Researcher: The target is an archaeal NifU family protein, possibly a single domain of it: MTATMDAQINKALDQVRQYLRVDGGDIQFVSYDAGKGEVAVRLKGHCAGCMHAQATLKNLVEQGLKEMLGEDKIKKVVNVM

The starting design is an 88-residue minibinder: PSFEEELERIEREAERARSREEFLRLGRLLYRRVRRLFRRRGLERELRRKYRRFRRQVRRIPASELVLIRMSLYMFIILVDNIWERAQ

This is the structural model for those sequences.
């Protein structure tokens, strides 16, 4: 476990990204605040303009990152525009 | 068939699936196919927890939002794969 937290998050998001692309979506890693455990992402593509779909997708990603990287490290994912 | 082959098969079927029922069936199929392997490594409880969360997520998403339901199945696939990789 020598990779930075930013690198670990982006690697986890690569797994998510490959599947988002099946439906014309994408996700960009923006930043990680280690003090808050907060990951900022930018949701892109097909469903980016739908508030309900964005909220649901953000919650799926948040839960996924918690399970992949640990709830001690990942507290919240926020979608920035 | 290998673990990777099972995952790839589910991934391909997920691309073609067009209903909530089909996605739930695929998630159940994946769960059933890997359950024994995970049990032998003491990971069945964790696997079952992921599977139950997947089902809850799918039930909360409107049936018309098939893209989001498909993504729920893909997330389950990712998590199953990650557990498997840790156990190797």
């Amino acid at each position: 476990m020598t990779a930075t937290m930013d690198a670990q998050i982006n690697k986890a998001l690569d797994q998510v990204r490959q599947y988002l692309r099946v439906d014309g979506g994408d996700i960009q890693f923006v930043s990680y605040d280690a003090g808050k455990g907060e990951v900022a992402v930018r949701l892109k593509g097909h469903c980016a303009g739908c508030m309900h779909a964005q909220a649901t997708l953000k919650n799926l990603v948040e839960q996924g990152l918690k399970e992949m990287l640990g709830e001690d490290k990942i507290k919240k994912v926020v979608n920035v525009m | 068939p290998s673990f990777e082959e099972e995952l790839e098969r589910i991934e391909r079927e997920a691309e073609r699936a067009r209903s909530r029922e089909e996605f739930l069936r695929l998630g159940r199929l994946l769960y059933r196919r890997v359950r024994r392997l995970f049990r032998r490594r003491g990971l069945e409880r964790e696997l079952r927890r992921k599977y139950r969360r997947f089902r809850r997520q799918v039930r909360r998403i409107p049936a018309s939002e098939l893209v989001l339901i498909r993504m729920s199945l893909y997330m389950f696939i990712i998590l199953v794969d990650n557990i498997w990789e840790r156990a190797q």

How does it sit?

Modeller: All structures and binding effects here are computational predictions, with no experimental measurements behind them. The binder's fourth helix lays L68, M71, Y74, M75 and I78 across a largely nonpolar target surface including V16, Y19, L20, L60 and M68. At the edges, binder K50 and R53 form salt bridges with target E67, and binder R70 with target D23.

Researcher: Take the binder swaps S72N and Y74L. S72 grazes target L60, and Y74 rests against target Y19. Do they enhance binding?

Modeller: No, predicted binding drops sharply, and no reliable pose emerges. Leucine may be a poor substitute for a ring, or asparagine may sit badly beside L60.

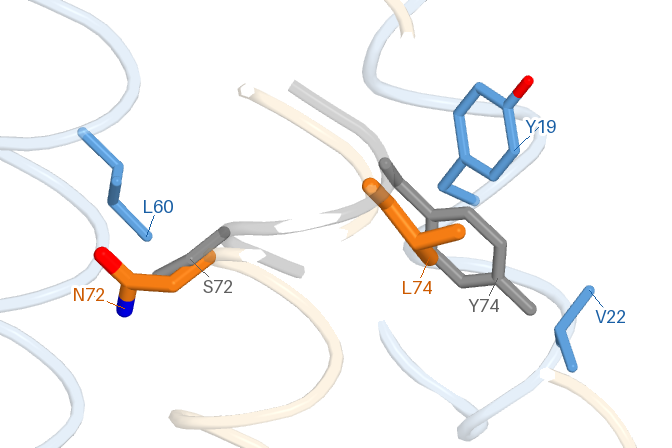
Binder swaps Y74L and S72N near target Y19, V22 and L60, with old side chains gray, new ones orange and target residues blue. The close-ups each come from a single predicted structure, whose polar contacts are dashed; a bond that most other predictions lack is treated as absent in the text.

Researcher: In a binder loop, I61 contacts target T56 and P62 brushes target H52. Does a candidate with I61Y and P62T bind less well than the starting design?

Modeller: Yes, far less well in the prediction, which cannot place it confidently. Tyrosine's bulk or the loss of proline's rigidity might disturb the loop.

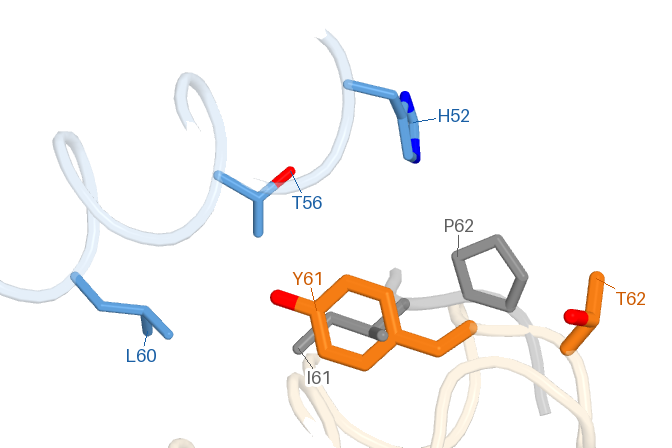
I61Y and P62T near target H52, T56 and L60.

Researcher: Binder M75 lies against target V16 and G64, while I77 just reaches target Y19. True or false: M75G with I77T binds less tightly.

Modeller: True, much less tightly as modelled, with no trustworthy pose. Glycine probably leaves a hollow, and both swaps could weaken the helix.

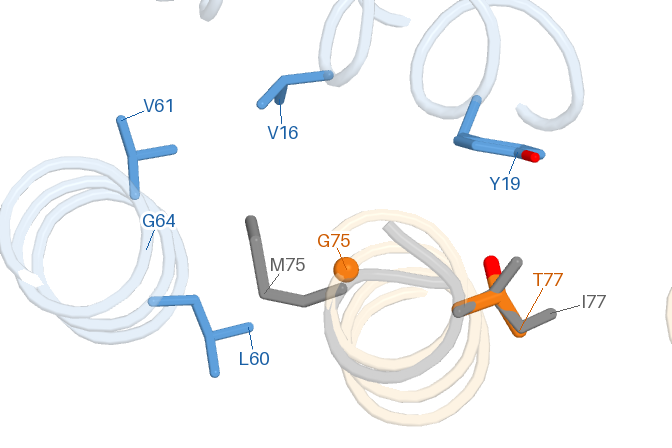
M75G and I77T laid onto the earlier pose, with target V16, Y19, L60, V61 and G64.

Researcher: Could K50L and Y74F give a tighter hold? The lysine pairs with target E67, and the tyrosine leans on target Y19.

Modeller: Yes, a tighter predicted hold, so this becomes the parent sequence. L50 still touches E67 without a salt bridge, and F74 reaches target V22 as well as Y19, though binder R53 leaves target Q63. A ring without the hydroxyl may suit that nonpolar patch, but either swap could be responsible.

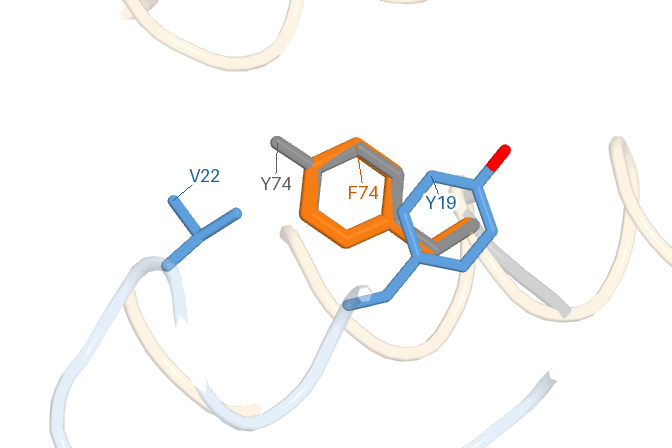
Y74F with target Y19 and V22.

Researcher: Binder R70 both packs and pairs with target D23, and S72 skims target L60. Is R70K with S72G an improvement or a regression?

Modeller: A predicted regression. K70 keeps the salt bridge but not the packing, G72 only skims L60, and binder F74 loses target V22. Arginine's broader tip may matter, or glycine may loosen the helix.

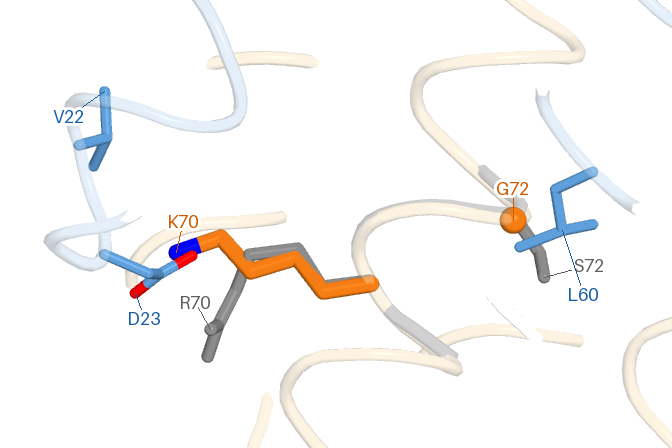
R70K and S72G with target V22, D23 and L60.

Researcher: How does P62V with L79K fare? P62 has no lasting target contact, while L79 sits against target G64 and E67.

Modeller: Far worse computationally, without a dependable pose. Despite the nearby glutamate, lysine may pay for burying its charge, and the loop may also need its proline.

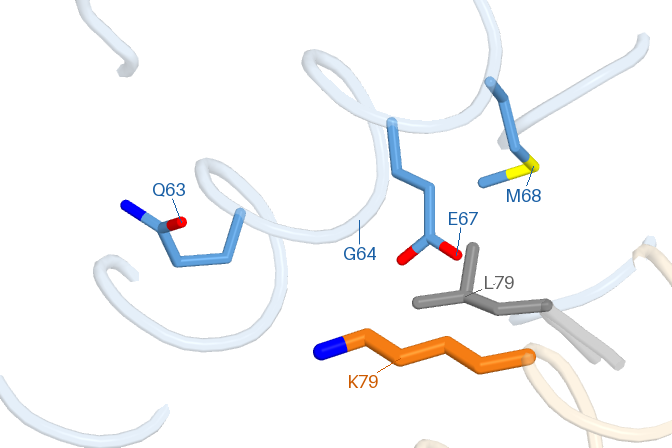
L79K with target Q63, G64, E67 and M68.

Researcher: Binder E11 touches target Y19, and S72 lies at the edge of target L60. Do E11N and S72E enhance binding?

Modeller: No, they greatly reduce predicted binding. N11 stays against Y19 and hydrogen-bonds to it, and E72 presses on L60. Binder M75 trades target V16 for L60, and binder Q57 loses L60. A charge beside that leucine may be costly, though E11N could contribute.

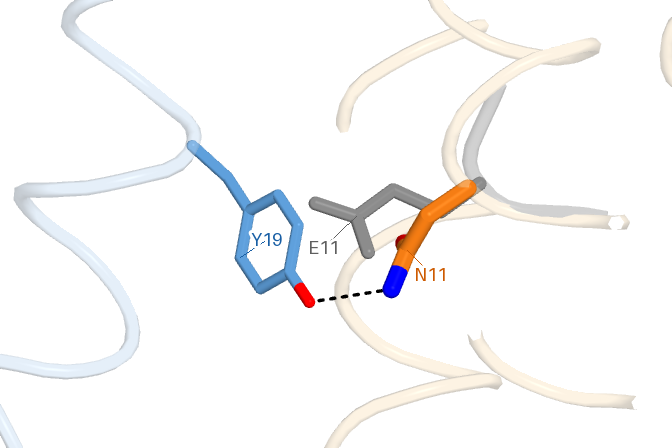
E11N with target Y19.

Researcher: Does L50Q with I61M bind less well than the parent sequence? The old residues contact target E67 and T56, respectively.

Modeller: No, it is expected to bind about as well. Q50 hydrogen-bonds to E67, M61 scarcely reaches T56, and binder Q57 loses target L60. Gains and losses may cancel, and the parent sequence stays.

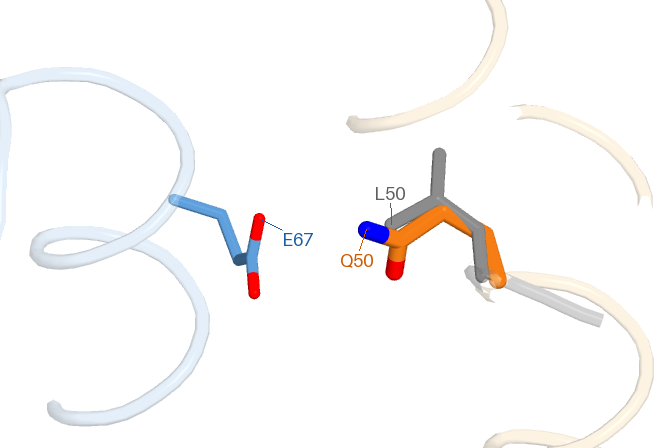
L50Q with target E67.

Researcher: Binder F74 covers target Y19 and V22, and I77 grazes Y19. True or false: F74L with I77L binds less tightly.

Modeller: True, by a wide predicted margin. L74 keeps only Y19, and L77 has no stable contact. Binder E11, R70 and M71 also lose packing on target Y19, D23 and L60, respectively. Both candidates with L74 do badly, suggesting a ring belongs there.

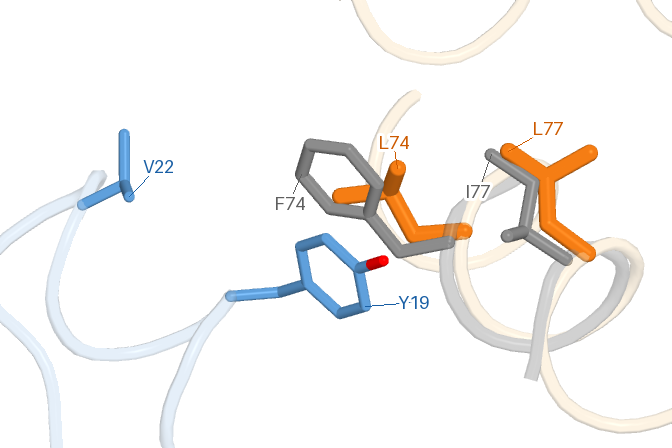
F74L and I77L with target Y19 and V22.

Researcher: Could V67R and I77W tighten the hold? V67 rests on target D23, and I77 hardly meets target Y19.

Modeller: No, the modelled hold stays similar, so neither is kept. R67 touches target H46 as well as D23, and W77 settles against Y19. These peripheral contacts apparently add little.

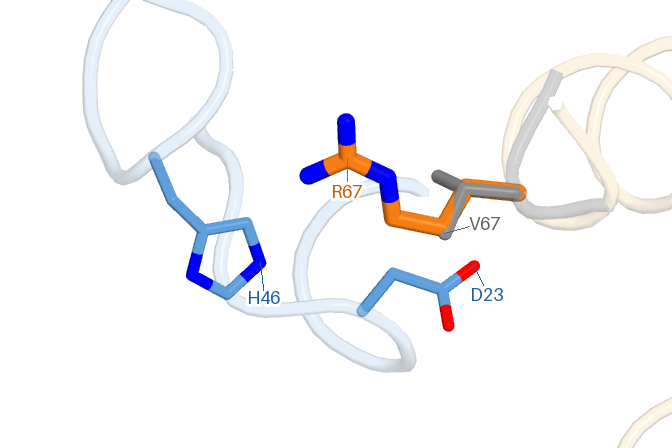
V67R with target D23 and H46.

Researcher: In the parent sequence, binder R49 and R53 both form salt bridges with target E67. Is R49Q with R53Q an improvement or a regression?

Modeller: A regression, as computed. Q49 loses steady contact, while Q53 hydrogen-bonds to E67 and touches target Q63. A neutral hydrogen bond probably cannot replace the lost charge pairing.

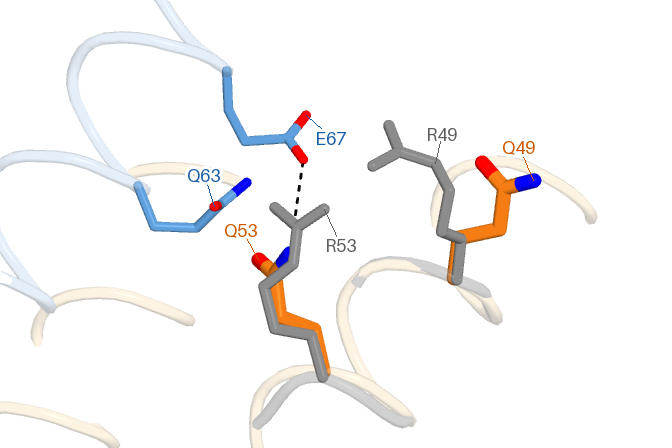
R53Q and R49Q with target Q63 and E67.

Researcher: How does E15H with M75Q fare? Binder E15 contacts target V22, and M75 contacts target V16.

Modeller: Much worse in the prediction, and the pose changes. H15 hydrogen-bonds to target N59, while Q75 bonds to the backbone of target Y19 and touches Y19 and V22. Polar glutamine may be unwelcome in methionine's greasy site.

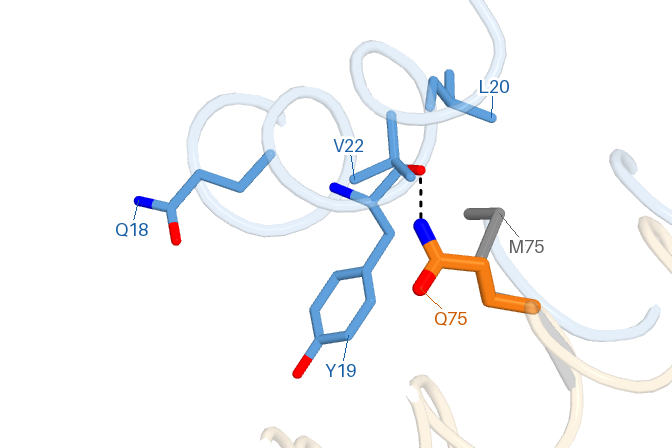
M75Q with target Q18, Y19, L20 and V22, the old binder laid onto the new pose.

Researcher: Binder L50 meets target E67, and V67 meets target D23. Do L50A and V67A enhance binding?

Modeller: No, they reduce predicted binding. A50 falls out of contact, while A67 still touches D23. Binder R70 stops packing on D23, and binder R53 regains target Q63. Position 50 may need more reach than alanine offers.

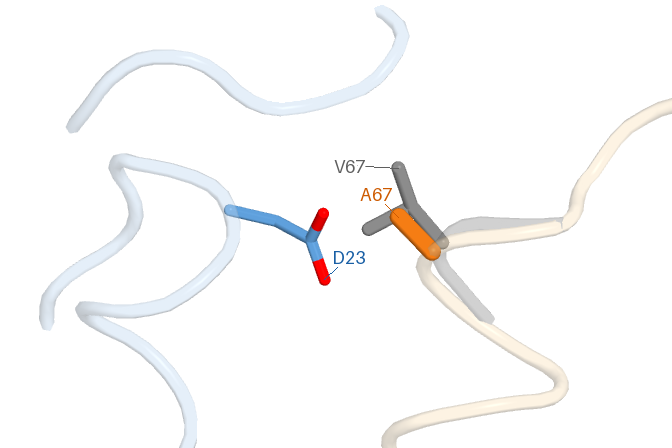
V67A with target D23.

Researcher: Does R53Y with L79Y bind less well? R53 pairs with target E67, and L79 lies on target G64 and E67.

Modeller: Yes, far less well, as modelled. Both tyrosines touch target Q63, Y79 retains leucine's partners, and binder R86 hydrogen-bonds to the backbone of target M68. A salt bridge is gone and Y79 may be too bulky, but the contacts don't fully explain the drop.

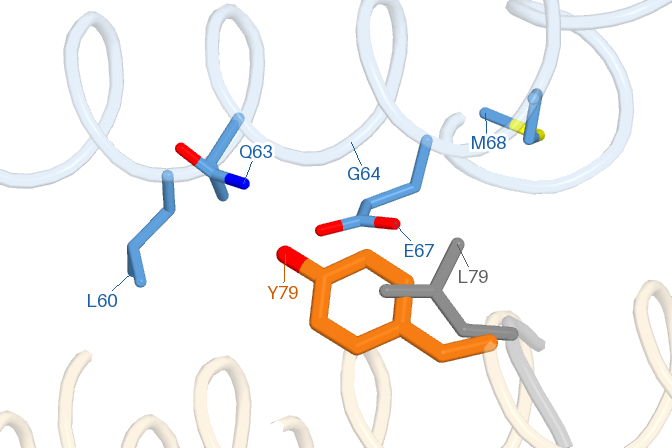
L79Y with target L60, Q63, G64, E67 and M68.

Researcher: Binder loop residue E65 has no steady partner, and S72 brushes target L60. True or false: E65D with S72A binds less tightly.

Modeller: False; it is predicted to bind more tightly and becomes the parent sequence. D65 hydrogen-bonds to target H52, and A72 nestles against L60. The shorter acid may be better placed, and alanine is small, nonpolar and helix-friendly. Their shares cannot be separated.

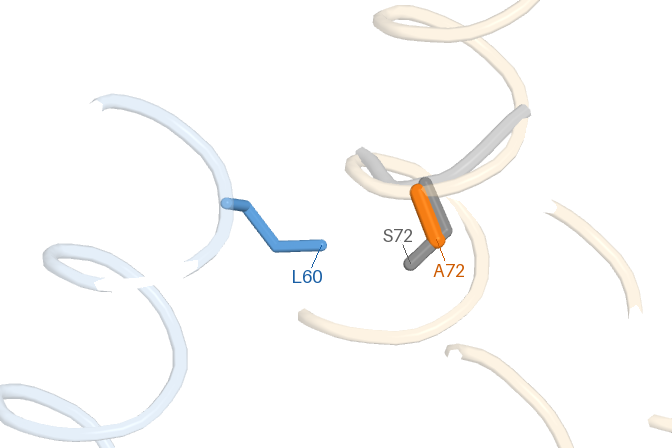
S72A with target L60.

Researcher: Could E11P and L68F give a tighter hold? E11 touches and hydrogen-bonds to target Y19, and L68 sits on target A53 and T56.

Modeller: No, the computed hold is much looser. P11 touches Y19 without the hydrogen bond, while F68 adds target H46 and L57 to leucine's partners. Proline probably disrupts the first helix, and the ring might crowd its site.

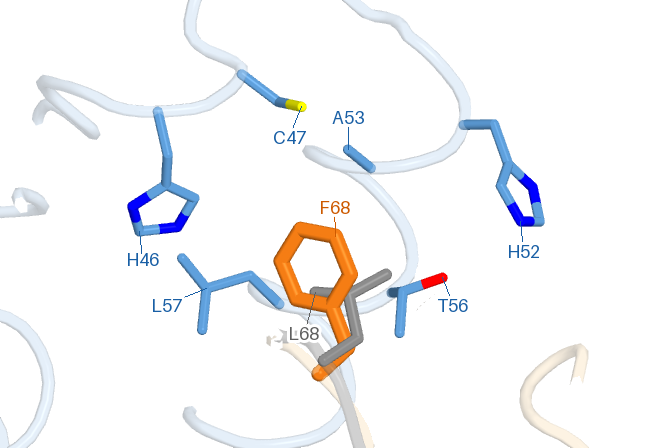
L68F with target H46, C47, H52, A53, T56 and L57.

Researcher: Binder R53 packs and pairs with target E67, and V67 touches target D23. Is R53Q with V67A an improvement or a regression?

Modeller: Neither; it is predicted to perform on par, and the parent sequence stays. Q53 only grazes target Q63 and E67, and A67 retains D23. The earlier losses involving these swaps may therefore owe more to L50A, and to removing R49 along with R53.

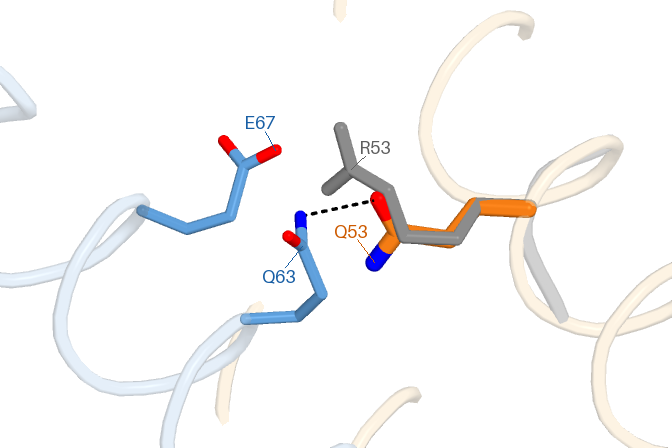
R53Q with target Q63 and E67.

Researcher: Which design is best overall?

Modeller: The one carrying K50L, E65D, S72A and Y74F, with a confidently modelled interface and far better predicted binding than the start: PSFEEELERIEREAERARSREEFLRLGRLLYRRVRRLFRRRGLERELRRLYRRFRRQVRRIPASDLVLIRMALFMFIILVDNIWERAQ

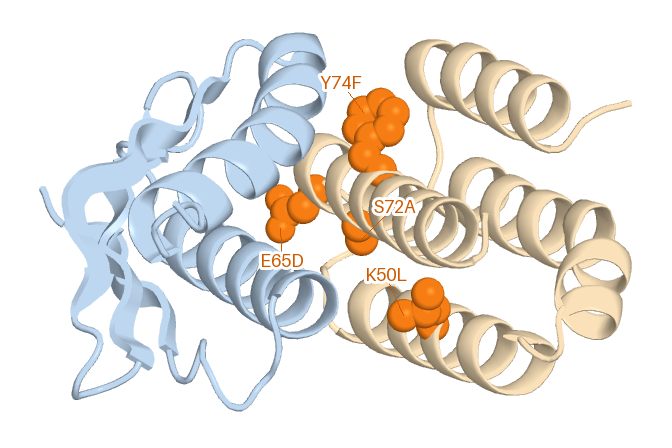
The final complex, target pale blue and binder pale orange, with side chains that differ from the start as orange spheres.

Researcher: What does this target want from a binder?

Modeller: The predictions favor a nonpolar helix face, with binder L68, M71, M75, I78 and L79 spanning target A53, T56, L60, V16, L20 and M68. They favor phenylalanine at binder position 74 against target Y19 and V22, and alanine at 72 against L60. Around the edge, they favor binder R70 at target D23, D65 at target H52, E11 at target Y19, and at least one arginine plus leucine or glutamine at 50 facing target E67. Binder positions 67 and 77 seem more tolerant.

Since swaps come in pairs, the cautions are inferences: avoid polar or charged residues at binder positions 72, 75 and 79, leucine at 74, rings at 68 and 79, glycine or proline within helices, and replacing the loop's P62.